The target is the IrrE N-terminal-like domain-containing protein from Macrococcus.

Target sequence: MNLMKLRIGHIDYEVIEQKKPKNDDGTVCVGIIDYFDHEILLMKSLSAEHKRKTLAHEITHGLLHESGFETDEGIHSEDTVNRIGLTLHGFLKDNIEALYELYKPL

Starting antibody Fv, with heavy (HC) and light (LC) chains each numbered sequentially: VH: EVQLVESGGGLVQPGGSLRLSCAASGFDYDDDWTHWVRQAPGKGLEWVASISDDGDNIYYADSVKGRFTISADTSKNTAYLQMNSLRAEDTAVYYCARASDEFIFAIFLDYWGQGTLVTVSS VL: DIQMTQSPSSLSASVGDRVTITCRASQSIIVLLAWYQQKPGKAPKLLIYSADKLQSGVPSRFSGSRSGTDFTLTISSLQPEDFATYYCQQALDEPLTFGQGTKVEIK

Co-folded model of the target and the binder:
Amino acid sequence: MNLMKLRIGHIDYEVIEQKKPKNDDGTVCVGIIDYFDHEILLMKSLSAEHKRKTLAHEITHGLLHESGFETDEGIHSEDTVNRIGLTLHGFLKDNIEALYELYKPL
Amino acid sequence: EVQLVESGGGLVQPGGSLRLSCAASGFDYDDDWTHWVRQAPGKGLEWVASISDDGDNIYYADSVKGRFTISADTSKNTAYLQMNSLRAEDTAVYYCARASDEFIFAIFLDYWGQGTLVTVSS
Amino acid sequence: DIQMTQSPSSLSASVGDRVTITCRASQSIIVLLAWYQQKPGKAPKLLIYSADKLQSGVPSRFSGSRSGTDFTLTISSLQPEDFATYYCQQALDEPLTFGQGTKVEIK
């Protein structure tokens, strides 16, 4: 099976499912972005819709990080990521056809 | 070989109970989802309930909420649908179905069992 | 809940005919629509996923297309084995919802 890759900034992140994704302190999370290994981890047991929302959340972390905001620097907080991530999810859902038509290869 | 087999259907009186089983084999997976879809005689398909393999995520159709309980036993690769307070409108063939793991972000049901008939009649 | 309105409810056609079945979603589902074929006494079989992708083993005479919330299943040259009932299904969220079905009968 081909792995899903997303380019954020100049970095390719692999999207991977895991049964129990854990952050650095051992807490099980529904999603994790790993900036060193360039991975986005999603909890395998989530519903398909929840995985899409979680992916948008992790992409938002990636956008902030690759824009120069380290975790907890400036606007890069979980509150900011929660708010923007939900809006990004809805935006993509509602507009992806228009965006595809704009950006699709010739 | 991937296979889903339903069992537990039969004839039951209104207000009665039945427990359906969906046995899965040949799936290389943990934490997959099982979906129950029913079809009344001569009618279309109606989603009933869904459960993640670990049992942590469960959804019910409004028409069965409070009467049906979905569960999973990972050690047996089996999902169950406990149907209580059965009504005539619950008469249907009950299918279990799964999406292959390549469908991460959507629910495309490419594996189906053969179905088991539940008849609720006096 | 996302309602799927499918039409026609039935049709009759001859072998070799082009058959078109339509399905409309009550709200955007992006491309997350499946088409299923069901023959009498059998479980449904996935034909098309993501609106226009053929499932493995499905003959190329089957195709799907999308325009906004309107989705179309086309059989370019109907064969005797295509006598069946066809269902669309939105694949976005629970509650999963199906169209009412289209029975295709061979004249």

All structures here were modeled, so every effect on binding is a prediction rather than a measurement.

The first design, HC N57L in CDR-H2, ranked far lower than the starting antibody. N57 had hydrogen-bonded to the backbone of target S45, in an exposed loop. Leucine has no polar side-chain group to make that bond, and the model could no longer place the antibody reliably.

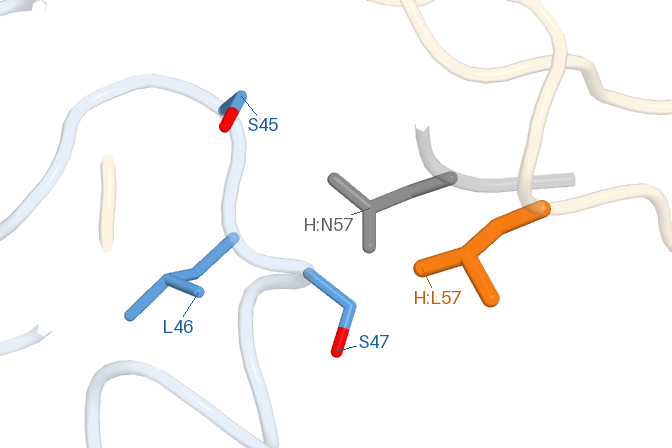
HC N57L near target S45, L46 and S47, with the old side chain in gray, the new one in orange and target residues in blue. Each close-up shows one of several predicted models, with close polar atoms joined by dashes; a bond that most other predictions lack is treated as absent in the text.

HC I104N in CDR-H3 left the ranking essentially unchanged. Isoleucine had rested against target E17, whereas asparagine touched target L3 and formed a backbone hydrogen bond with target K51. These gains may have offset losses elsewhere, including the salt bridge from LC D93 to target R52. The starting antibody remained the current lead.

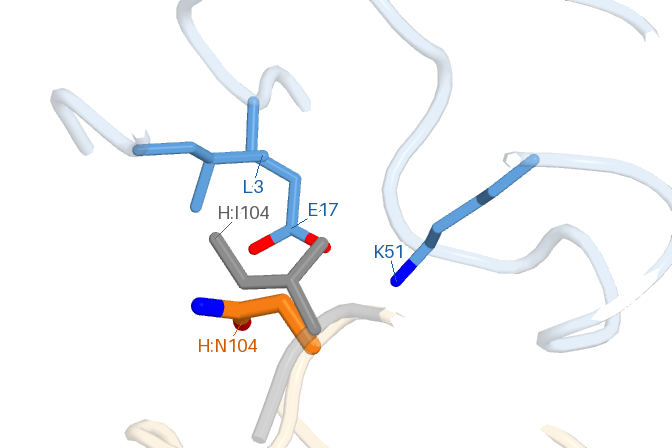
HC I104N with target L3, E17 and K51.

With HC D54S in CDR-H2, predicted binding stayed about level. The hydrogen bond to target S45 gave way to a marginal contact, while HC S52 settled against S45. That bond appeared dispensable, but the replacement offered no advantage and was not kept.

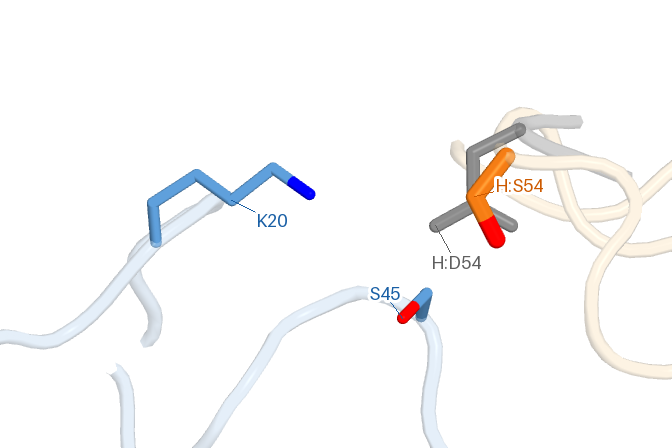
HC D54S with target K20 and S45.

HC I104G was predicted to destabilize the complex severely. Glycine removed the side chain that had met target E17, and no dependable binding arrangement emerged. Since asparagine had been tolerated, the position probably needed some bulk, or a less flexible backbone than glycine's, more than hydrophobicity itself.

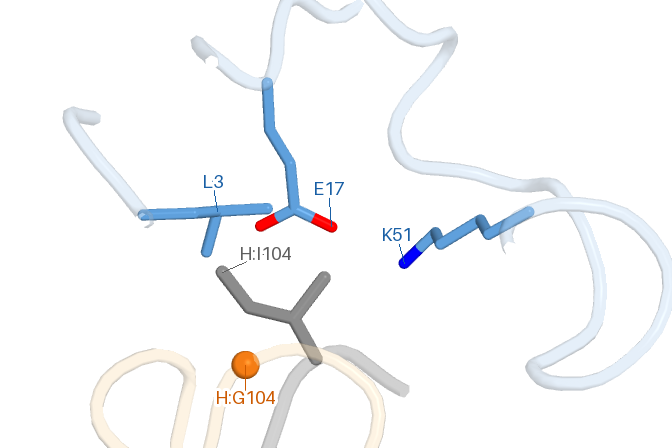
HC I104G with target L3, E17 and K51.

Replacement HC S52R in CDR-H2 made the antibody much less likely to bind, by the model. Serine had only grazed target S45, and the long, positive arginine left the docking uncertain, perhaps for lack of room.

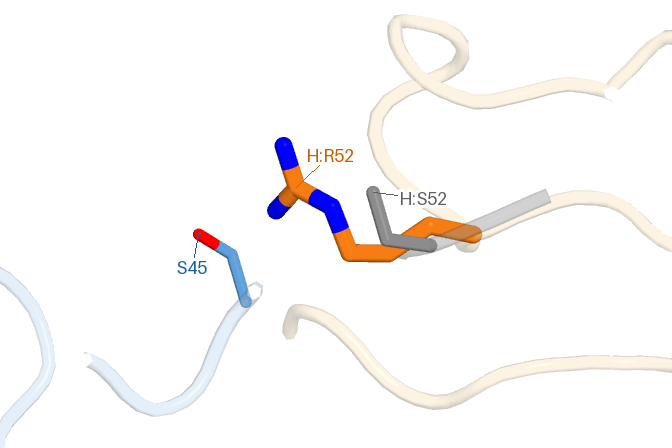
HC S52R beside target S45.

HC S52D also ranked far lower, again without a well-defined complex. With opposite charges faring alike beside target S45, the trouble seemed to be added size or the burial of a charge, whatever its sign.

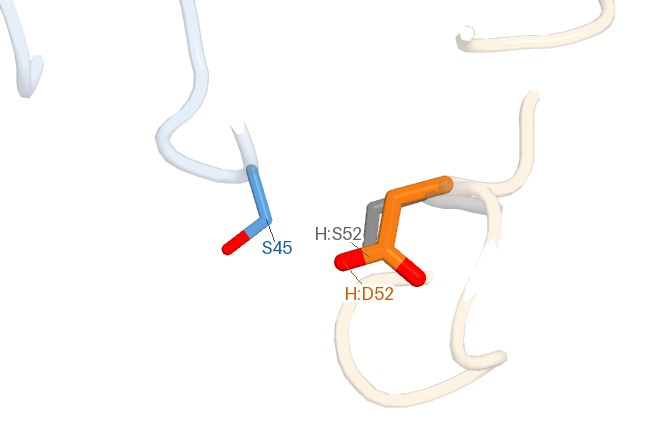
HC S52D beside target S45.

HC F105V in CDR-H3 was predicted to stabilize the complex and became the current lead. Phenylalanine had contacted target M4, L42, K51, R52 and L55, with a backbone hydrogen bond to R52. With valine the antibody shifted: the residue lay against target A48 and K51, and its backbone bonded to E17 in a target strand. HC W33 traded its bond to the target S45 backbone for one to K44, and HC I104 moved from target E17 to M4. The smaller side chain may have let the whole antibody seat better.

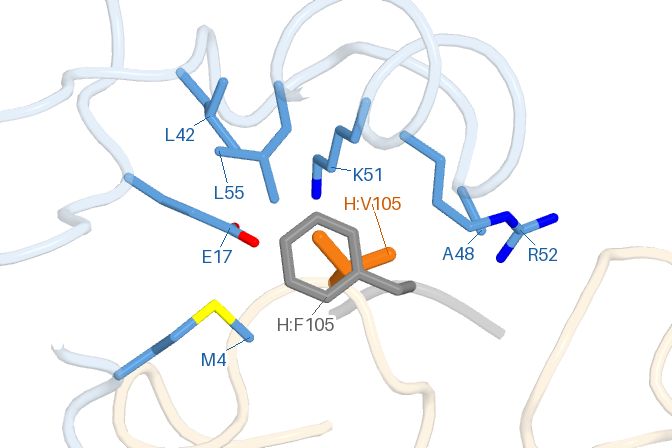
HC F105V with target M4, E17, L42, A48, K51, R52 and L55.

HC D30R in CDR-H1 ranked lower than the current lead. Aspartate had been at the edge of contact with target K19, and arginine found no lasting partner. The bond from HC W33 to the target K44 backbone also disappeared. A positive charge may have been unwelcome near these lysines.

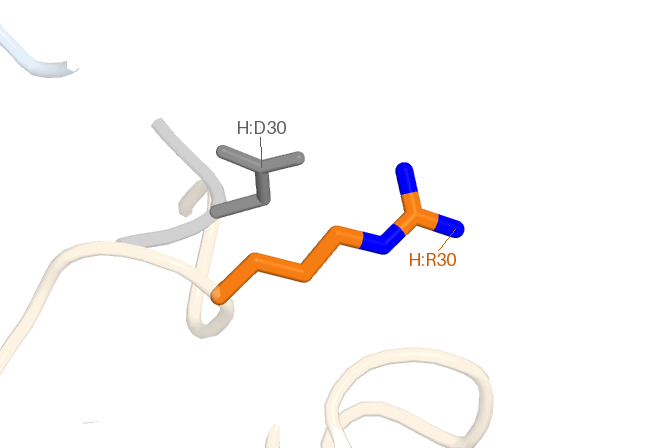
HC D30R, with the old binder laid onto the new pose and no target residue close enough to draw.

The model judged HC S52L much less likely to bind. Serine had by now been sitting against target S45, and leucine reached both K44 and S45. However, HC D54 and N57 lost their hydrogen bonds to S45, and HC W33 lost its contact with target L46. As arginine, aspartate and leucine were all larger than serine, crowding was the simplest shared explanation.

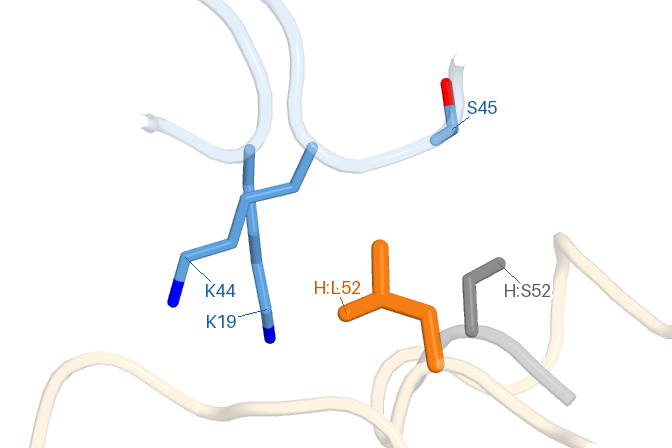
HC S52L with target K19, K44 and S45, the old binder laid onto the new pose.

The framework replacement LC Y49H had no clear effect on the ranking and was not kept. Tyrosine had touched and hydrogen-bonded to target N2, which histidine only brushed. This contact at the target's N-terminus apparently contributed little.

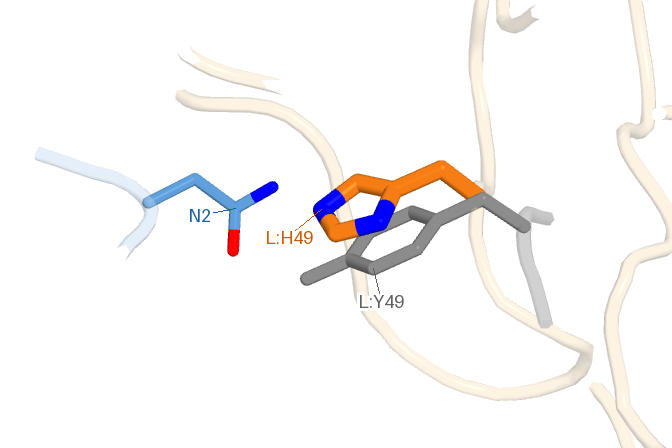
LC Y49H beside target N2.

HC Y29Q + LC D93L ranked higher, and both replacements entered the current lead. In CDR-H1, glutamine skimmed target E17, Q18, K19 and K44, where tyrosine had skimmed only K44. In CDR-L3, aspartate had formed a salt bridge with target R52 but sat near the like-charged E49. Leucine gave up both interactions and lightly touched target A48 and R52. HC I104 gained contact with target I16, and HC V105 with R52. Relief of repulsion may have helped, though neither replacement was tested alone.

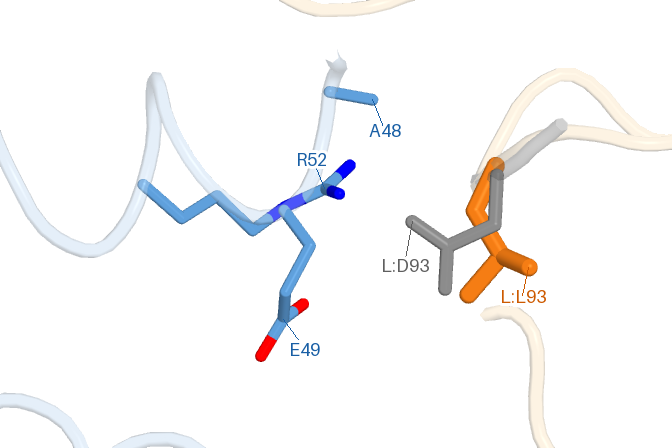
LC D93L with target A48, E49 and R52.

HC D31S + HC N57H was predicted to destabilize the complex greatly. In CDR-H1, serine lost the aspartate's contact with target K19 and only grazed K44, although HC D53 gained a salt bridge to K19. Histidine preserved the bond to the target S45 backbone. Either the lost acid or the bulkier ring could have been responsible.

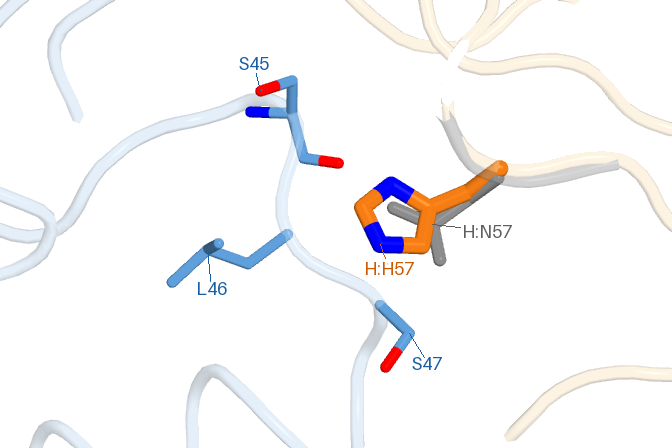
HC N57H with target S45, L46 and S47.

LC E94F in CDR-L3 fell far below the current lead in rank. Glutamate had hydrogen-bonded to the backbone of A48, in a target helix. A bulky, nonpolar ring could not take over that role, which may explain why the model found no convincing placement for the antibody.

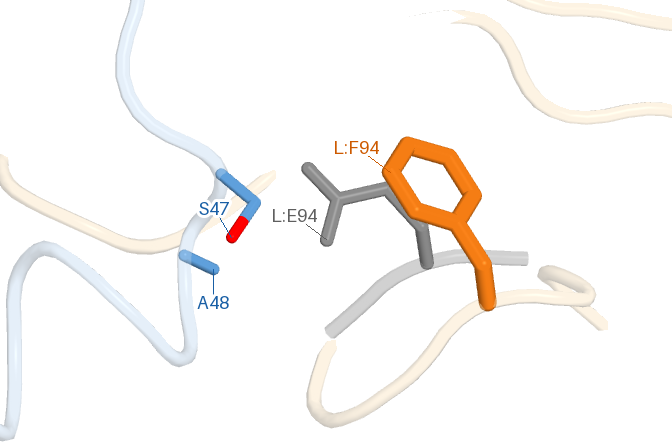
LC E94F with target S47 and A48.

By the model, HC D31E + HC S100V was much less likely to bind. Glutamate kept the contact with target K19 and added a salt bridge, while CDR-H3 position 100 made no consistent target contact as either serine or valine. HC W33 lost its bond to the target L46 backbone. Either replacement might have disturbed the loops, and the new salt bridge did not compensate.

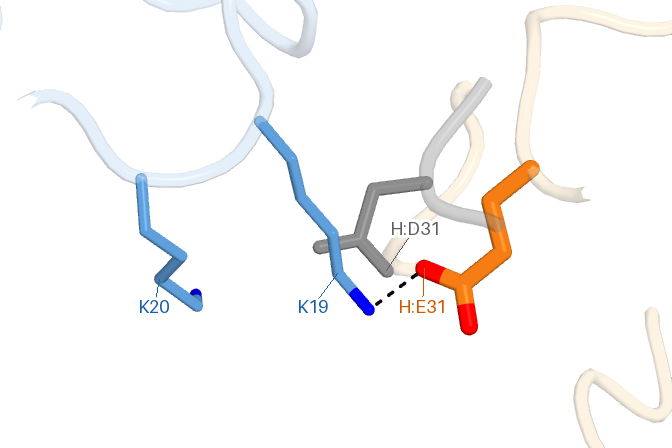
HC D31E with target K19 and K20.

A large predicted destabilization followed LC S28Y in CDR-L1. Serine had hydrogen-bonded to target E97, whereas tyrosine lay against I96 and E97 without that bond. The salt bridge from LC R66 to E97 was lost, as was the bond from HC W33 to target L46. The ring probably displaced polar interactions worth more than its added surface.

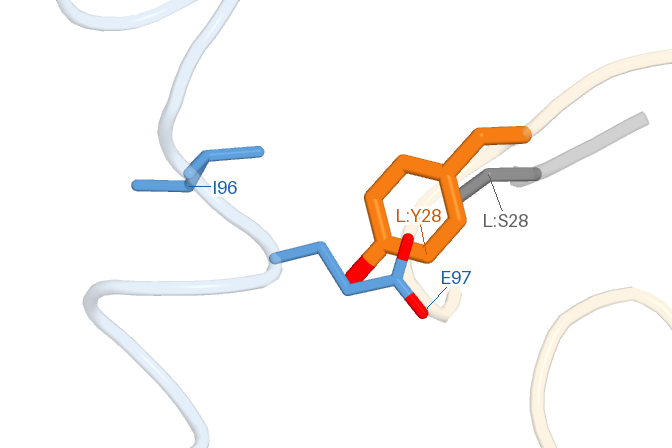
LC S28Y with target I96 and E97.

HC D101E + LC L93D ranked lower. In CDR-H3, the longer glutamate turned a marginal contact with target K44 into a salt bridge. The restored LC aspartate again paired with target R52 and again approached E49, while the contacts of HC I104 with target I16 and HC V105 with R52 vanished. This mirrored the earlier gain and suggested that a neutral LC residue 93 was preferable, although its effect was not isolated.

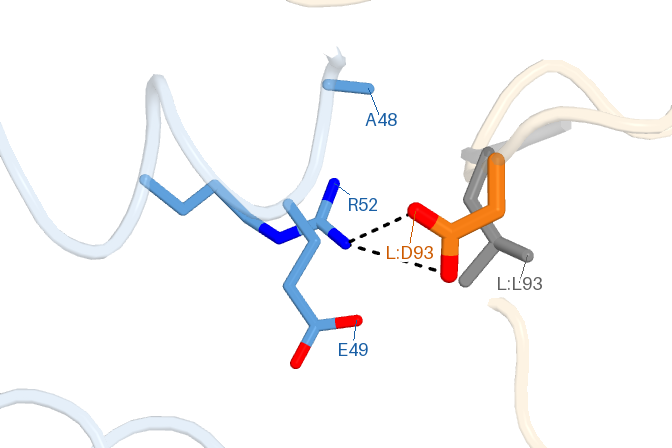
LC L93D with target A48, E49 and R52.

HC A99K in CDR-H3 was predicted to stabilize the complex substantially and became the current lead. Alanine had made no persistent target contact, but lysine reached target E17 and formed a salt bridge. HC D31 also gained a backbone hydrogen bond with target K44. These gains apparently outweighed two like-charge approaches, HC K99 to target K51 and HC D32 to target E17.

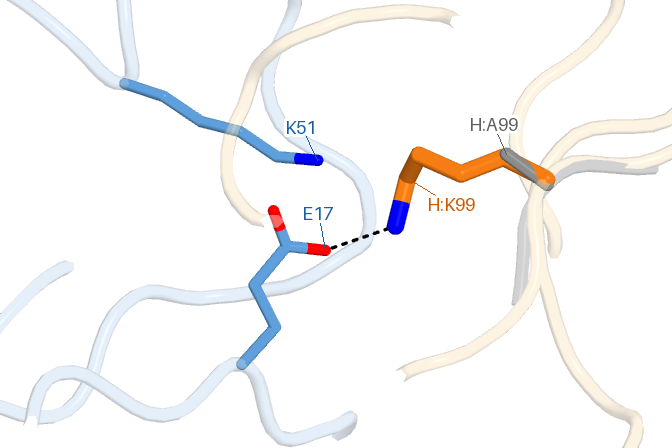
HC A99K with target E17 and K51.

This last design was the best overall, carrying HC Y29Q + HC A99K + HC F105V + LC D93L. It ranked far higher than the starting antibody, and its interface was modeled with confidence.

Final sequence: VH: EVQLVESGGGLVQPGGSLRLSCAASGFDQDDDWTHWVRQAPGKGLEWVASISDDGDNIYYADSVKGRFTISADTSKNTAYLQMNSLRAEDTAVYYCARKSDEFIVAIFLDYWGQGTLVTVSS VL: DIQMTQSPSSLSASVGDRVTITCRASQSIIVLLAWYQQKPGKAPKLLIYSADKLQSGVPSRFSGSRSGTDFTLTISSLQPEDFATYYCQQALLEPLTFGQGTKVEIK

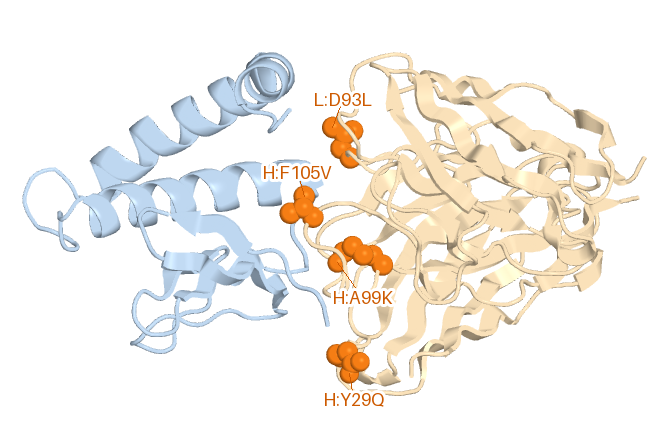
The whole final complex, with the target in pale blue, the binder in pale orange and side chains that differ from the start as orange spheres.

The predictions favored a binder that held the target's K44–S47 loop closely. HC W33 lay along it and bonded to its backbone, HC N57 and the more forgiving D54 bonded to S45, and HC S52 needed to stay small. In CDR-H3, the model preferred lysine at 99 to pair with target E17, a side chain of some bulk at 104 against target V15–E17, and compact valine over phenylalanine at 105, beside target A48, K51 and R52. Aspartates at HC 31 and 101 paired with target K19 and K44 in the final model.

On the light chain, the predictions favored polar partners: E94 for the target A48 backbone, and S28 with R66 for target E97. LC I30 covered target I96 and LC L92 held target R52, while a neutral residue seemed best at LC 93, near target E49. The replacements to avoid, by the model, were larger side chains at HC 52, glycine at HC 104, a positive charge at HC 30, and nonpolar or aromatic groups in place of the hydrogen bonders at HC 57, LC 28 and LC 94. An added salt bridge was not enough by itself, as designs that gained one while losing other contacts ranked lower.